Side-chain replacements in a nanobody modelled against a CDGSH-type zinc finger protein

The target was an iron-binding, CDGSH-type zinc finger domain-containing protein from Actinomycetota.

Target sequence: MGDDTVEIHVRPNGSLKVYGPVRVLDVDGEPYDLEAHTKTDQGGVRIKLCRCGHSKTMPFCDESHVEVGFASEPRVGDAEP

Starting nanobody, numbered sequentially along the chain: EVQLVESGGGLVQPGGSLRLSCAASGGTSTNYWLGWFRQAPGKEREFVAAIAMSTGTTAYADSVKGRFTISADNSKNTAYLQMNSLKPEDTAVYYCAKQSGYGRFDWGQGTLVTVSS

Predicted complex (target, then binder):
Amino acid sequence: MGDDTVEIHVRPNGSLKVYGPVRVLDVDGEPYDLEAHTKTDQGGVRIKLCRCGHSKTMPFCDESHVEVGFASEPRVGDAEP
Amino acid sequence: EVQLVESGGGLVQPGGSLRLSCAASGGTSTNYWLGWFRQAPGKEREFVAAIAMSTGTTAYADSVKGRFTISADNSKNTAYLQMNSLKPEDTAVYYCAKQSGYGRFDWGQGTLVTVSS
């Protein structure tokens, strides 16, 4: 595993946590300003992307998944083509 | 092997300013966060600020937003933390940290900042 690998952690019933520096581009390819959306936790500096579709700050998580009762716990086997 | 060379710090009156620097050397990572955590006596180490060396993206703890500014000089693999409007609550040992992935941190030796009223 290289030091430059960005990891994306899928949270149960919640967001995608992105660890490591990234750019996020909108539908026109324009980069978002990530400062307001970059926080830390035990894994380090990260951003959170919405999985539930209800965030008021798409594509970033705003905890709306809690309010709407979002239920999703995907596993590796679920994504097999 | 990664080494983090820290400088700056010291004693300052409330309302004063200090500038910290941290130069990263060694290692092969080019896509990493460089920044600071701090630890006051009897408290847990807490995040202060970080900058993505590849993109220039910054992150700040709420307690320092508007007062601290982090910047980088990529040619020197160095981050700088400008600390303005310092408060006694900012007193801590400030640790430079390099984060190259989930849970993968390298730490400096720490730099004492004392804000004394």
């Amino acid at each position: 595993m290289g030091d430059d690998t960005v990891e994306i952690h899928v949270r149960p019933n919640g967001s995608l946590k992105v660890y490591g520096p990234v750019r996020v581009l909108d539908v026109d390819g324009e980069p978002y300003d990530l400062e307001a959306h970059t926080k830390t936790d035990q894994g380090g500096v990260r951003i959170k992307l919405c999985r539930c579709g209800h965030s008021k700050t798409m594509p970033f998580c705003d905890e709306s998944h809690v309010e709407v009762g979002f239920a999703s716990e995907p596993r590796v086997g679920d994504a097999e083509p | 092997e990664v080494q983090l060379v820290e400088s700056g710090g010291g004693l300052v009156q409330p309302g004063g300013s200090l500038r910290l620097s941290c130069a990263a050397s060694g290692g092969t990572s080019t896509n990493y966060w460089l920044g600071w955590f701090r630890q006051a006596p009897g408290k847990e180490r807490e995040f202060v600020a970080a900058i993505a060396m590849s993109t220039g993206t910054t992150a700040y703890a709420d307690s320092v937003k508007g007062r601290f500014t982090i910047s980088a000089d990529n040619s020197k693999n160095t981050a700088y933390l400008q600390m303005n409007s310092l408060k006694p609550e900012d007193t801590a040992v400030y640790y430079c940290a390099k984060q190259s992935g989930y849970g993968r941190f390298d730490w400096g030796q720490g730099t004492l900042v004392t804000v004394s009223s």

None of these binders was made or assayed, and all structures and outcomes are computed predictions.

The first round introduced N31D/S100R into the nanobody. N31, in CDR1, had rested on target P21 and hydrogen-bonded to its backbone, while S100, in CDR3, had lain against target D3. The variant ranked worse than the starting design and was dropped. It could not be placed reliably on the target. An aspartate side chain cannot donate a hydrogen bond as asparagine does, but either replacement could have been responsible.

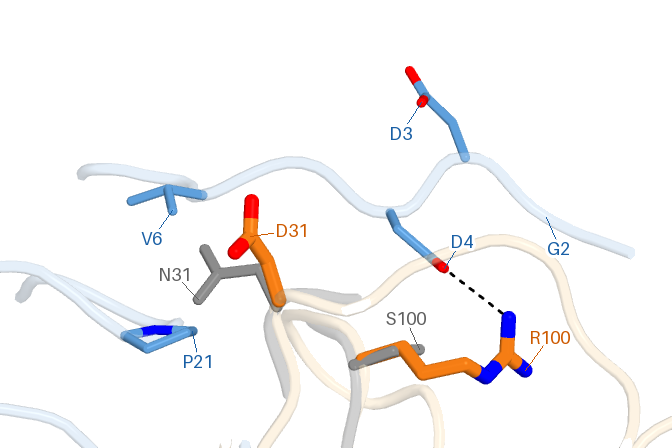
N31D/S100R near target D3, D4 and P21, with old side chains in gray, new ones in orange and target residues in blue. Dashes in these pictures mark polar contacts in a single prediction; the text goes by what most predictions agree on, which may be fewer bonds.

Round 2 applied N31F/T57W to the starting design, altering the same contact with target P21 and a CDR2 threonine that had leaned on target L34. This pair also ranked worse, again with no dependable model of the complex. One or both rings may have been too bulky.

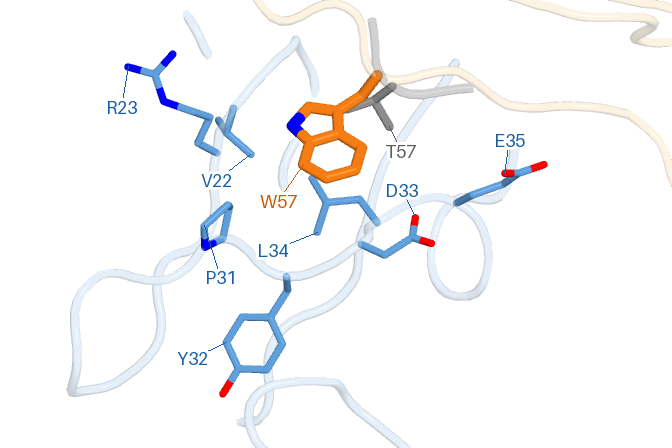
T57W with target R23, D33, L34 and E35.

In round 3, T28Y replaced a CDR1 residue that had only grazed target D4. The design ranked better and became the best design so far. Y28 made no lasting contact itself, but binder N31 gained a hydrogen bond to the backbone of target D4 and binder K98 formed a salt bridge with its side chain, while some packing on target P21 and V45 was lost. The benefit was probably indirect, perhaps a shift in how the loop sat.

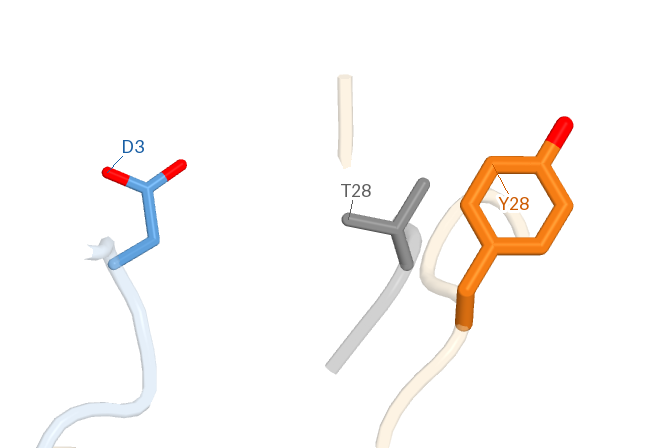
T28Y beside target D3.

Round 4 added W33Y/T58R. Binder W33 had covered target G20, P21, T38 and V45, and T58 had just reached target E35. The combination ranked better, and both replacements were carried forward. Y33 kept the packing on target G20, P21 and V45, while R58 lightly touched target E35 and T38. A positive charge might suit this acidic neighbourhood, although no salt bridge appeared and the round could not apportion the gain.

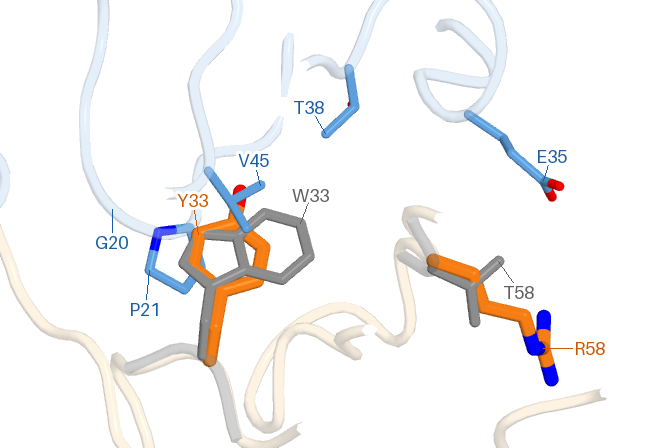
W33Y/T58R with target G20, P21, E35, T38 and V45.

Y33N/F105Y, in round 5, changed that tyrosine together with a CDR3 phenylalanine lying on target G43. The result ranked far worse than the best design so far. N33 only skimmed target G20, P21 and V45, Y105 only skimmed target D41, G44 and V45, and two CDR3 hydrogen bonds to the backbone of target D3 disappeared. Both positions had lost close packing, so either could have contributed.

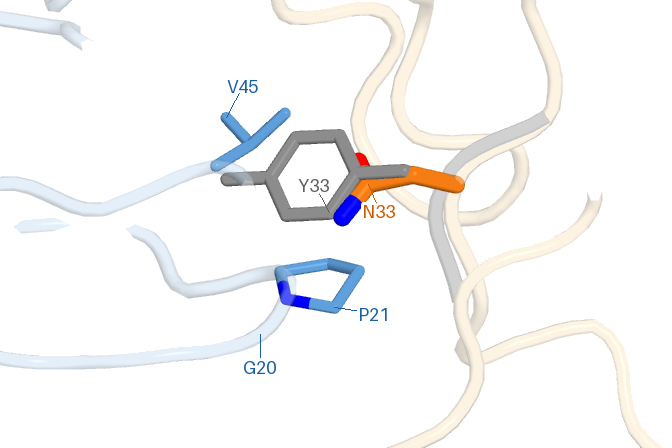
Y33N with target G20, P21 and V45.

Round 6 made Y33W alone, returning tryptophan to the position over target G20, P21 and V45. It ranked about the same, and tyrosine stayed. W33 covered the same three residues, so either large aromatic ring appeared to serve. This also suggested that the gain in round 4 had owed more to T58R.

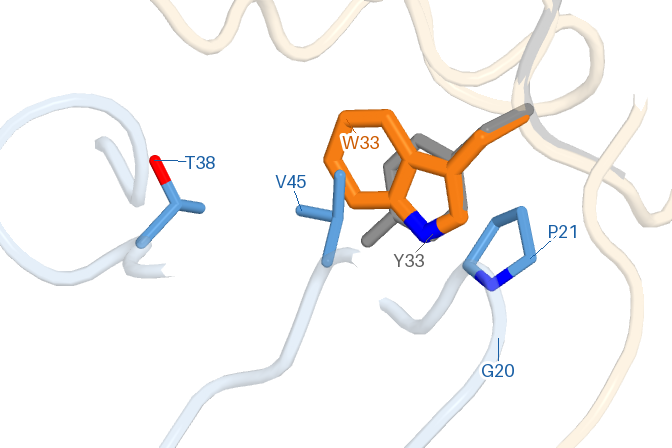
Y33W with target G20, P21, T38 and V45.

In round 7, Y33D put an aspartate over the same three target residues. This design ranked far worse, and no trustworthy complex emerged. A short, charged side chain would plausibly cover little of the nonpolar patch and be costly to bury there.

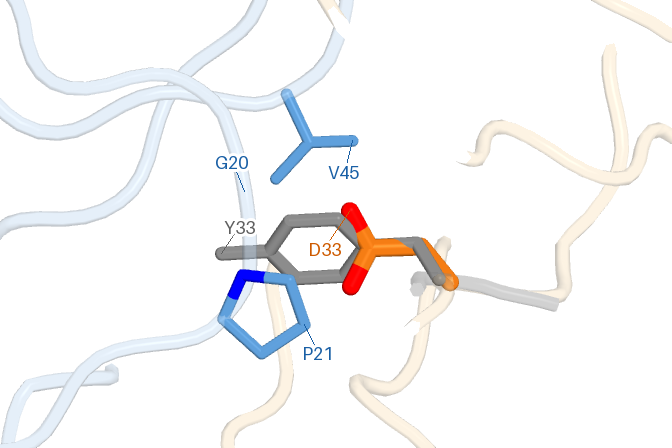
Y33D with target G20, P21 and V45.

Round 8 combined Y32E/K98R. Binder Y32 had brushed target D4 and P21, and K98 had held the salt bridge to D4. Against the best design so far, the pair ranked worse. E32 scarcely reached target P21, R98 had no stable partner, and binder S100 lost its contacts with target D3 and D4. Keeping a positive charge at 98 had not preserved the bridge, and the new glutamate may have been repelled by the acidic N-terminus of the target.

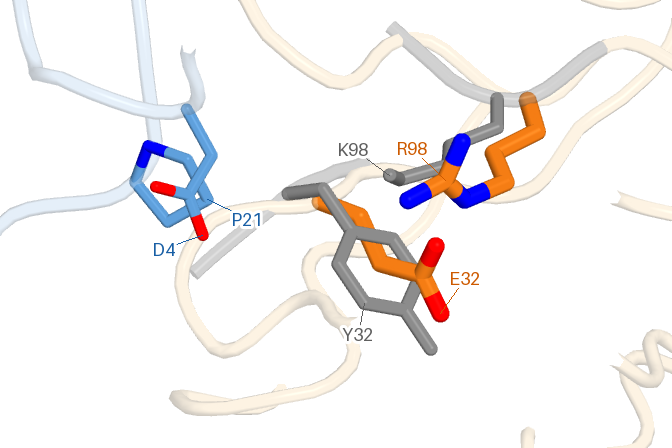
Y32E/K98R with target D4 and P21.

The replacements in round 9 were S29R/Y33H. Binder S29 had packed against and hydrogen-bonded to target D4, and Y33 had covered the patch around target P21. The variant ranked worse. R29 lay against D4 with neither a hydrogen bond nor a salt bridge, and H33 retained the tyrosine's three partners. Although binder R58 gained a salt bridge to target E35, binder R104 lost a hydrogen bond to the backbone of target T5. The smaller, more polar ring may have been a poorer cover, but its effect was not isolated.

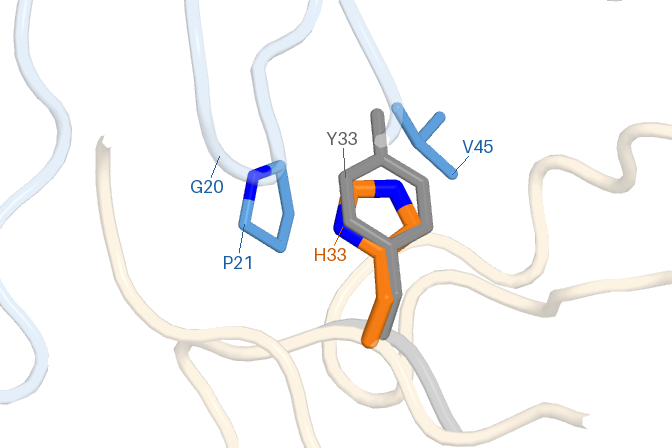
Y33H with target G20, P21 and V45.

Round 10 made G101K at a CDR3 glycine in light contact with target T5, E7, Y19, G20 and G43. It ranked worse, and glycine was kept. K101 formed a salt bridge with target D3 and binder T30 gained hydrogen bonds to target D4, but binder S29 and N31 each lost a contact with D4, and F47 came away from target V45. Accommodating a side chain here seemed to disturb the surrounding fit.

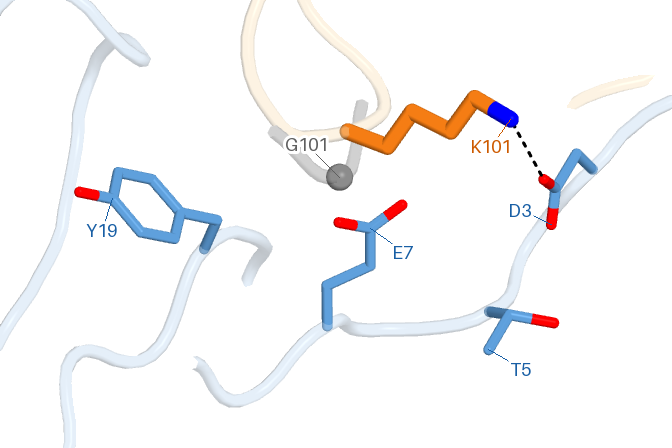
G101K with target D3, T5, E7 and Y19.

In round 11, S29N altered the binder serine that hydrogen-bonded to target D4. The ranking was essentially unchanged, and serine remained. N29 still lay against D4, but its hydrogen bond was gone, as was the one from binder N31 to the D4 backbone. Neither bond appeared essential.

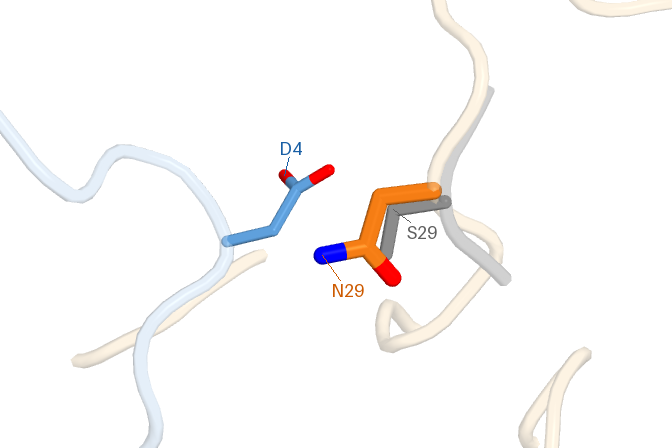
S29N beside target D4.

Round 12 exchanged the ring over target G20, P21 and V45 for a branched aliphatic side chain, Y33I. The design ranked far worse. I33 touched all three residues, yet the salt bridge from binder K98 to target D4 vanished, along with hydrogen bonds from binder R104 to the backbone of target D3 and T5. Hydrophobicity alone was evidently insufficient, and a broad, flat ring may have helped to position the neighbouring CDR3.

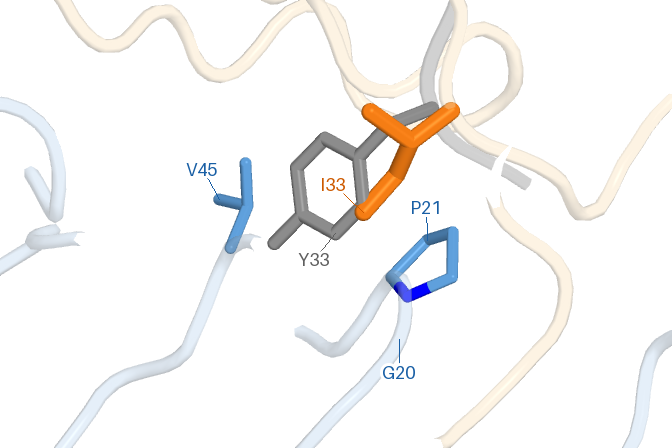
Y33I with target G20, P21 and V45.

Round 13 introduced Q99I/S100N in CDR3. Q99 had hydrogen-bonded to the backbone of target G43 and V45 and rested on G44, while S100 had bonded to the backbone of target D3 and rested on D4. This variant ranked better and took over as the best design so far. I99 only grazed target G44 and V45, and N100 kept the bond to D3. In CDR1, S29 released target D4, while T30 and the backbone of N31 took up hydrogen bonds to it. That rearrangement may have helped, but the contacts did not clearly explain the gain or assign it to either replacement.

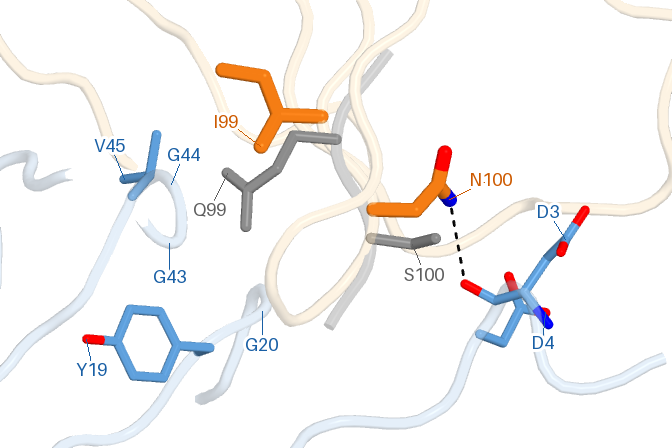
Q99I/S100N with target D3, D4, G43, G44 and V45.

T57Y/G101T followed in round 14. Binder T57 had packed against target L34, and G101 had sat close to target T5, Y19, G20 and G43. The pair ranked far worse than the new best design, and its placement on the target was uncertain. Crowding at either site was plausible, since both side chains had grown.

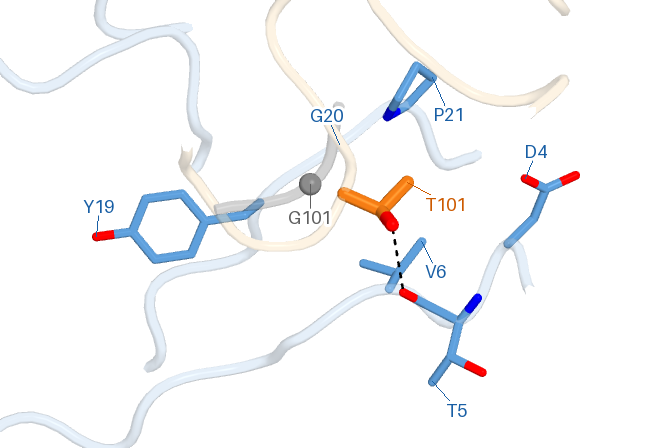
G101T with target D4, T5, V6, Y19, G20 and P21.

Round 15 changed the same glycine alone, as G101N. The outcome was a design that ranked worse. N101 hydrogen-bonded to target E7 and the backbone of T5, but binder Y102 lost its packing on E7 and binder R104 its packing on target D3. As with lysine, new polar contacts seemed to come at the expense of neighbouring ones.

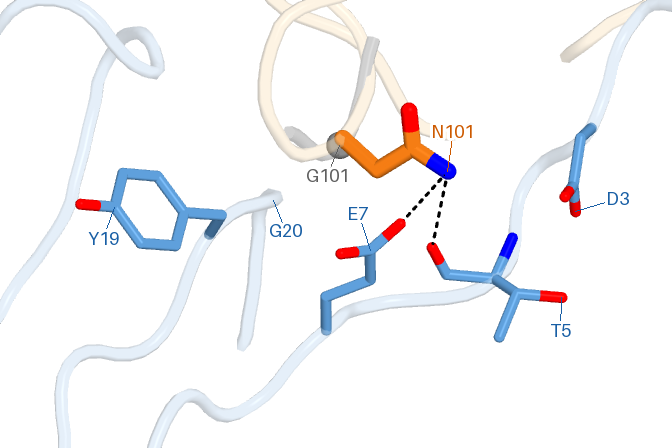
G101N with target D3, T5, E7, Y19 and G20.

In round 16, S29N/R58N replaced two peripheral residues, S29 now barely reaching target D3 and D4, and R58 barely reaching target E35 and T38. Together they ranked worse. N29 remained marginal, while N58 packed against E35. Because S29N had been neutral in an earlier background, loss of the arginine's charge near E35 was the likelier cause.

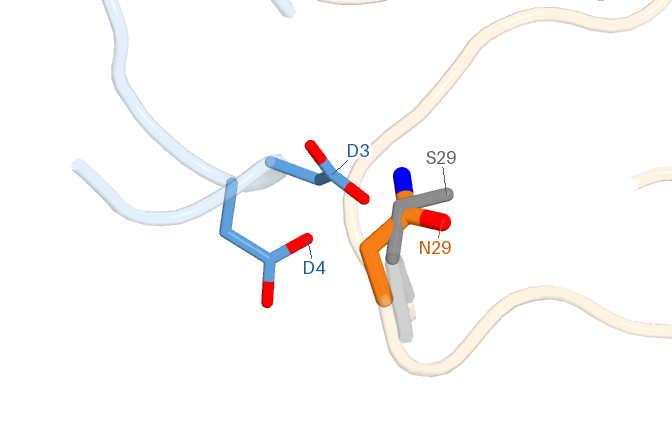
S29N with target D3 and D4.

Round 17 paired Y32D/T57S, at binder positions that had brushed target P21 and leaned on target L34, respectively. The variant ranked far worse. D32 still brushed P21, S57 made only faint contact with target L34 and T38, and binder T30 and N31 lost their hydrogen bonds to target D4. An acid at 32 had again accompanied disruption around D4, suggesting repulsion, although the missing threonine methyl group may also have mattered.

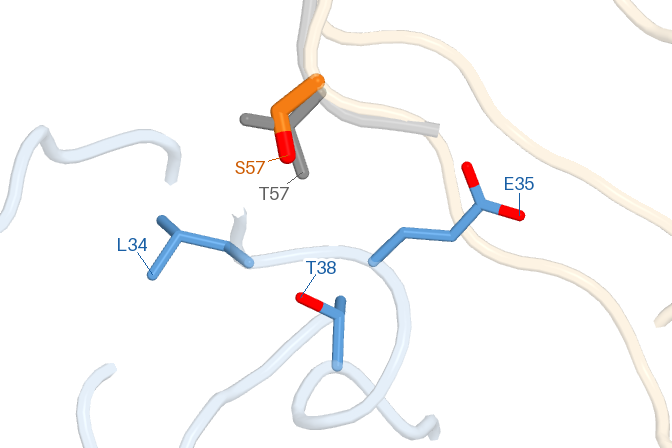
T57S with target L34, E35 and T38.

G101L, in round 18, placed a leucine where the glycine had approached target T5, Y19, G20 and G43. It ranked far worse than the best design so far. L101 packed against target D4, T5 and V6, while binder T30 lost a hydrogen bond to D4 and binder R104 its packing on target D3. Charged, polar and nonpolar replacements had all fared worse, suggesting that the loop needed glycine's small size or backbone freedom.

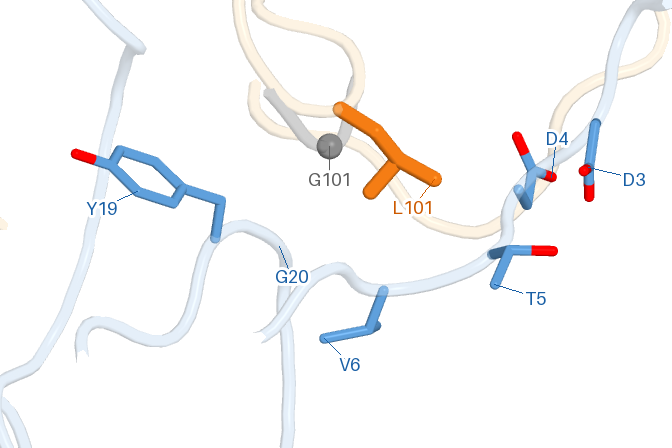
G101L with target D3, D4, T5, V6, Y19 and G20.

Round 19 made T57V/Y102V. Binder T57 had rested on target L34, and Y102 on target E7, H9, Y19 and G43. This design too ranked far worse. Both valines kept the same partners, so the contacts did not account for the result. Valine would cover less of the target's strands than tyrosine, but removal of the threonine hydroxyl could not be excluded as a cause.

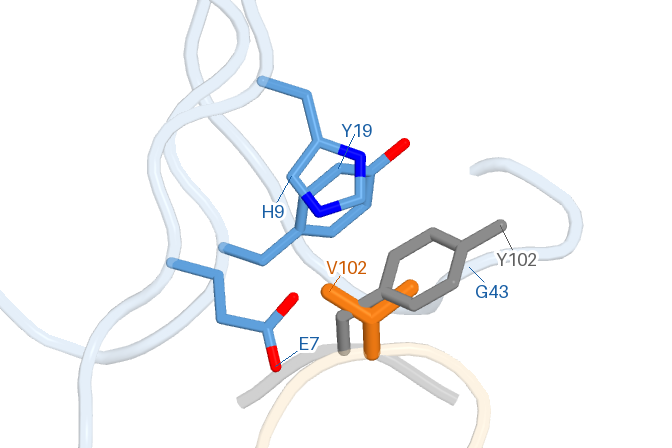
Y102V with target E7, H9, Y19 and G43.

The best design overall was that of round 13, carrying T28Y/W33Y/T58R/Q99I/S100N. It ranked far better than the starting nanobody, and its interface was predicted with moderate confidence.

Final sequence: EVQLVESGGGLVQPGGSLRLSCAASGGYSTNYYLGWFRQAPGKEREFVAAIAMSTGTRAYADSVKGRFTISADNSKNTAYLQMNSLKPEDTAVYYCAKINGYGRFDWGQGTLVTVSS

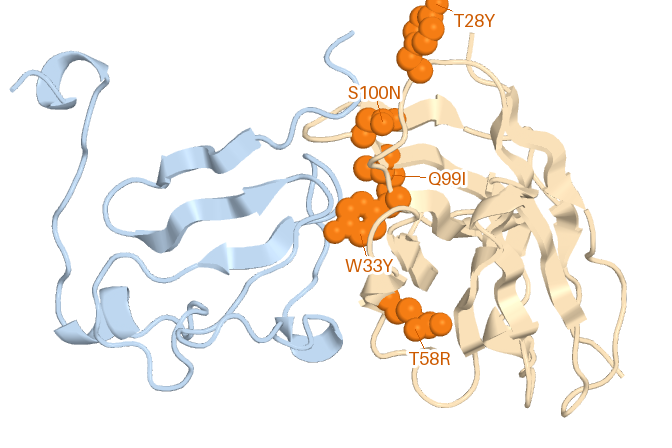
The final complex, with the target in pale blue, the binder in pale orange and side chains differing from the start as orange spheres.

The predictions favored a large aromatic side chain, tyrosine or tryptophan, at binder position 33 over target G20, P21 and V45, and glycine at 101. They favored keeping Y102 against target E7, H9 and Y19, F105 against target G43 and G44, and T57 against target L34, although these three were changed only in pairs. The acidic N-terminus of the target was met by hydrogen bonds from binder T30, N31 and N100 and a salt bridge from R104, while binder G103 bonded backbone to backbone with target G43. Tyrosine at 28, arginine at 58 and the pairing of I99 with N100 were also preferred, for less certain reasons. The changes to avoid were small or aliphatic residues at 33, any side chain at 101 and, more tentatively, acids at 31 or 32 and bulky rings at 31 or 57. Extra hydrogen bonds or salt bridges were not favored when they came at the cost of the surrounding fit.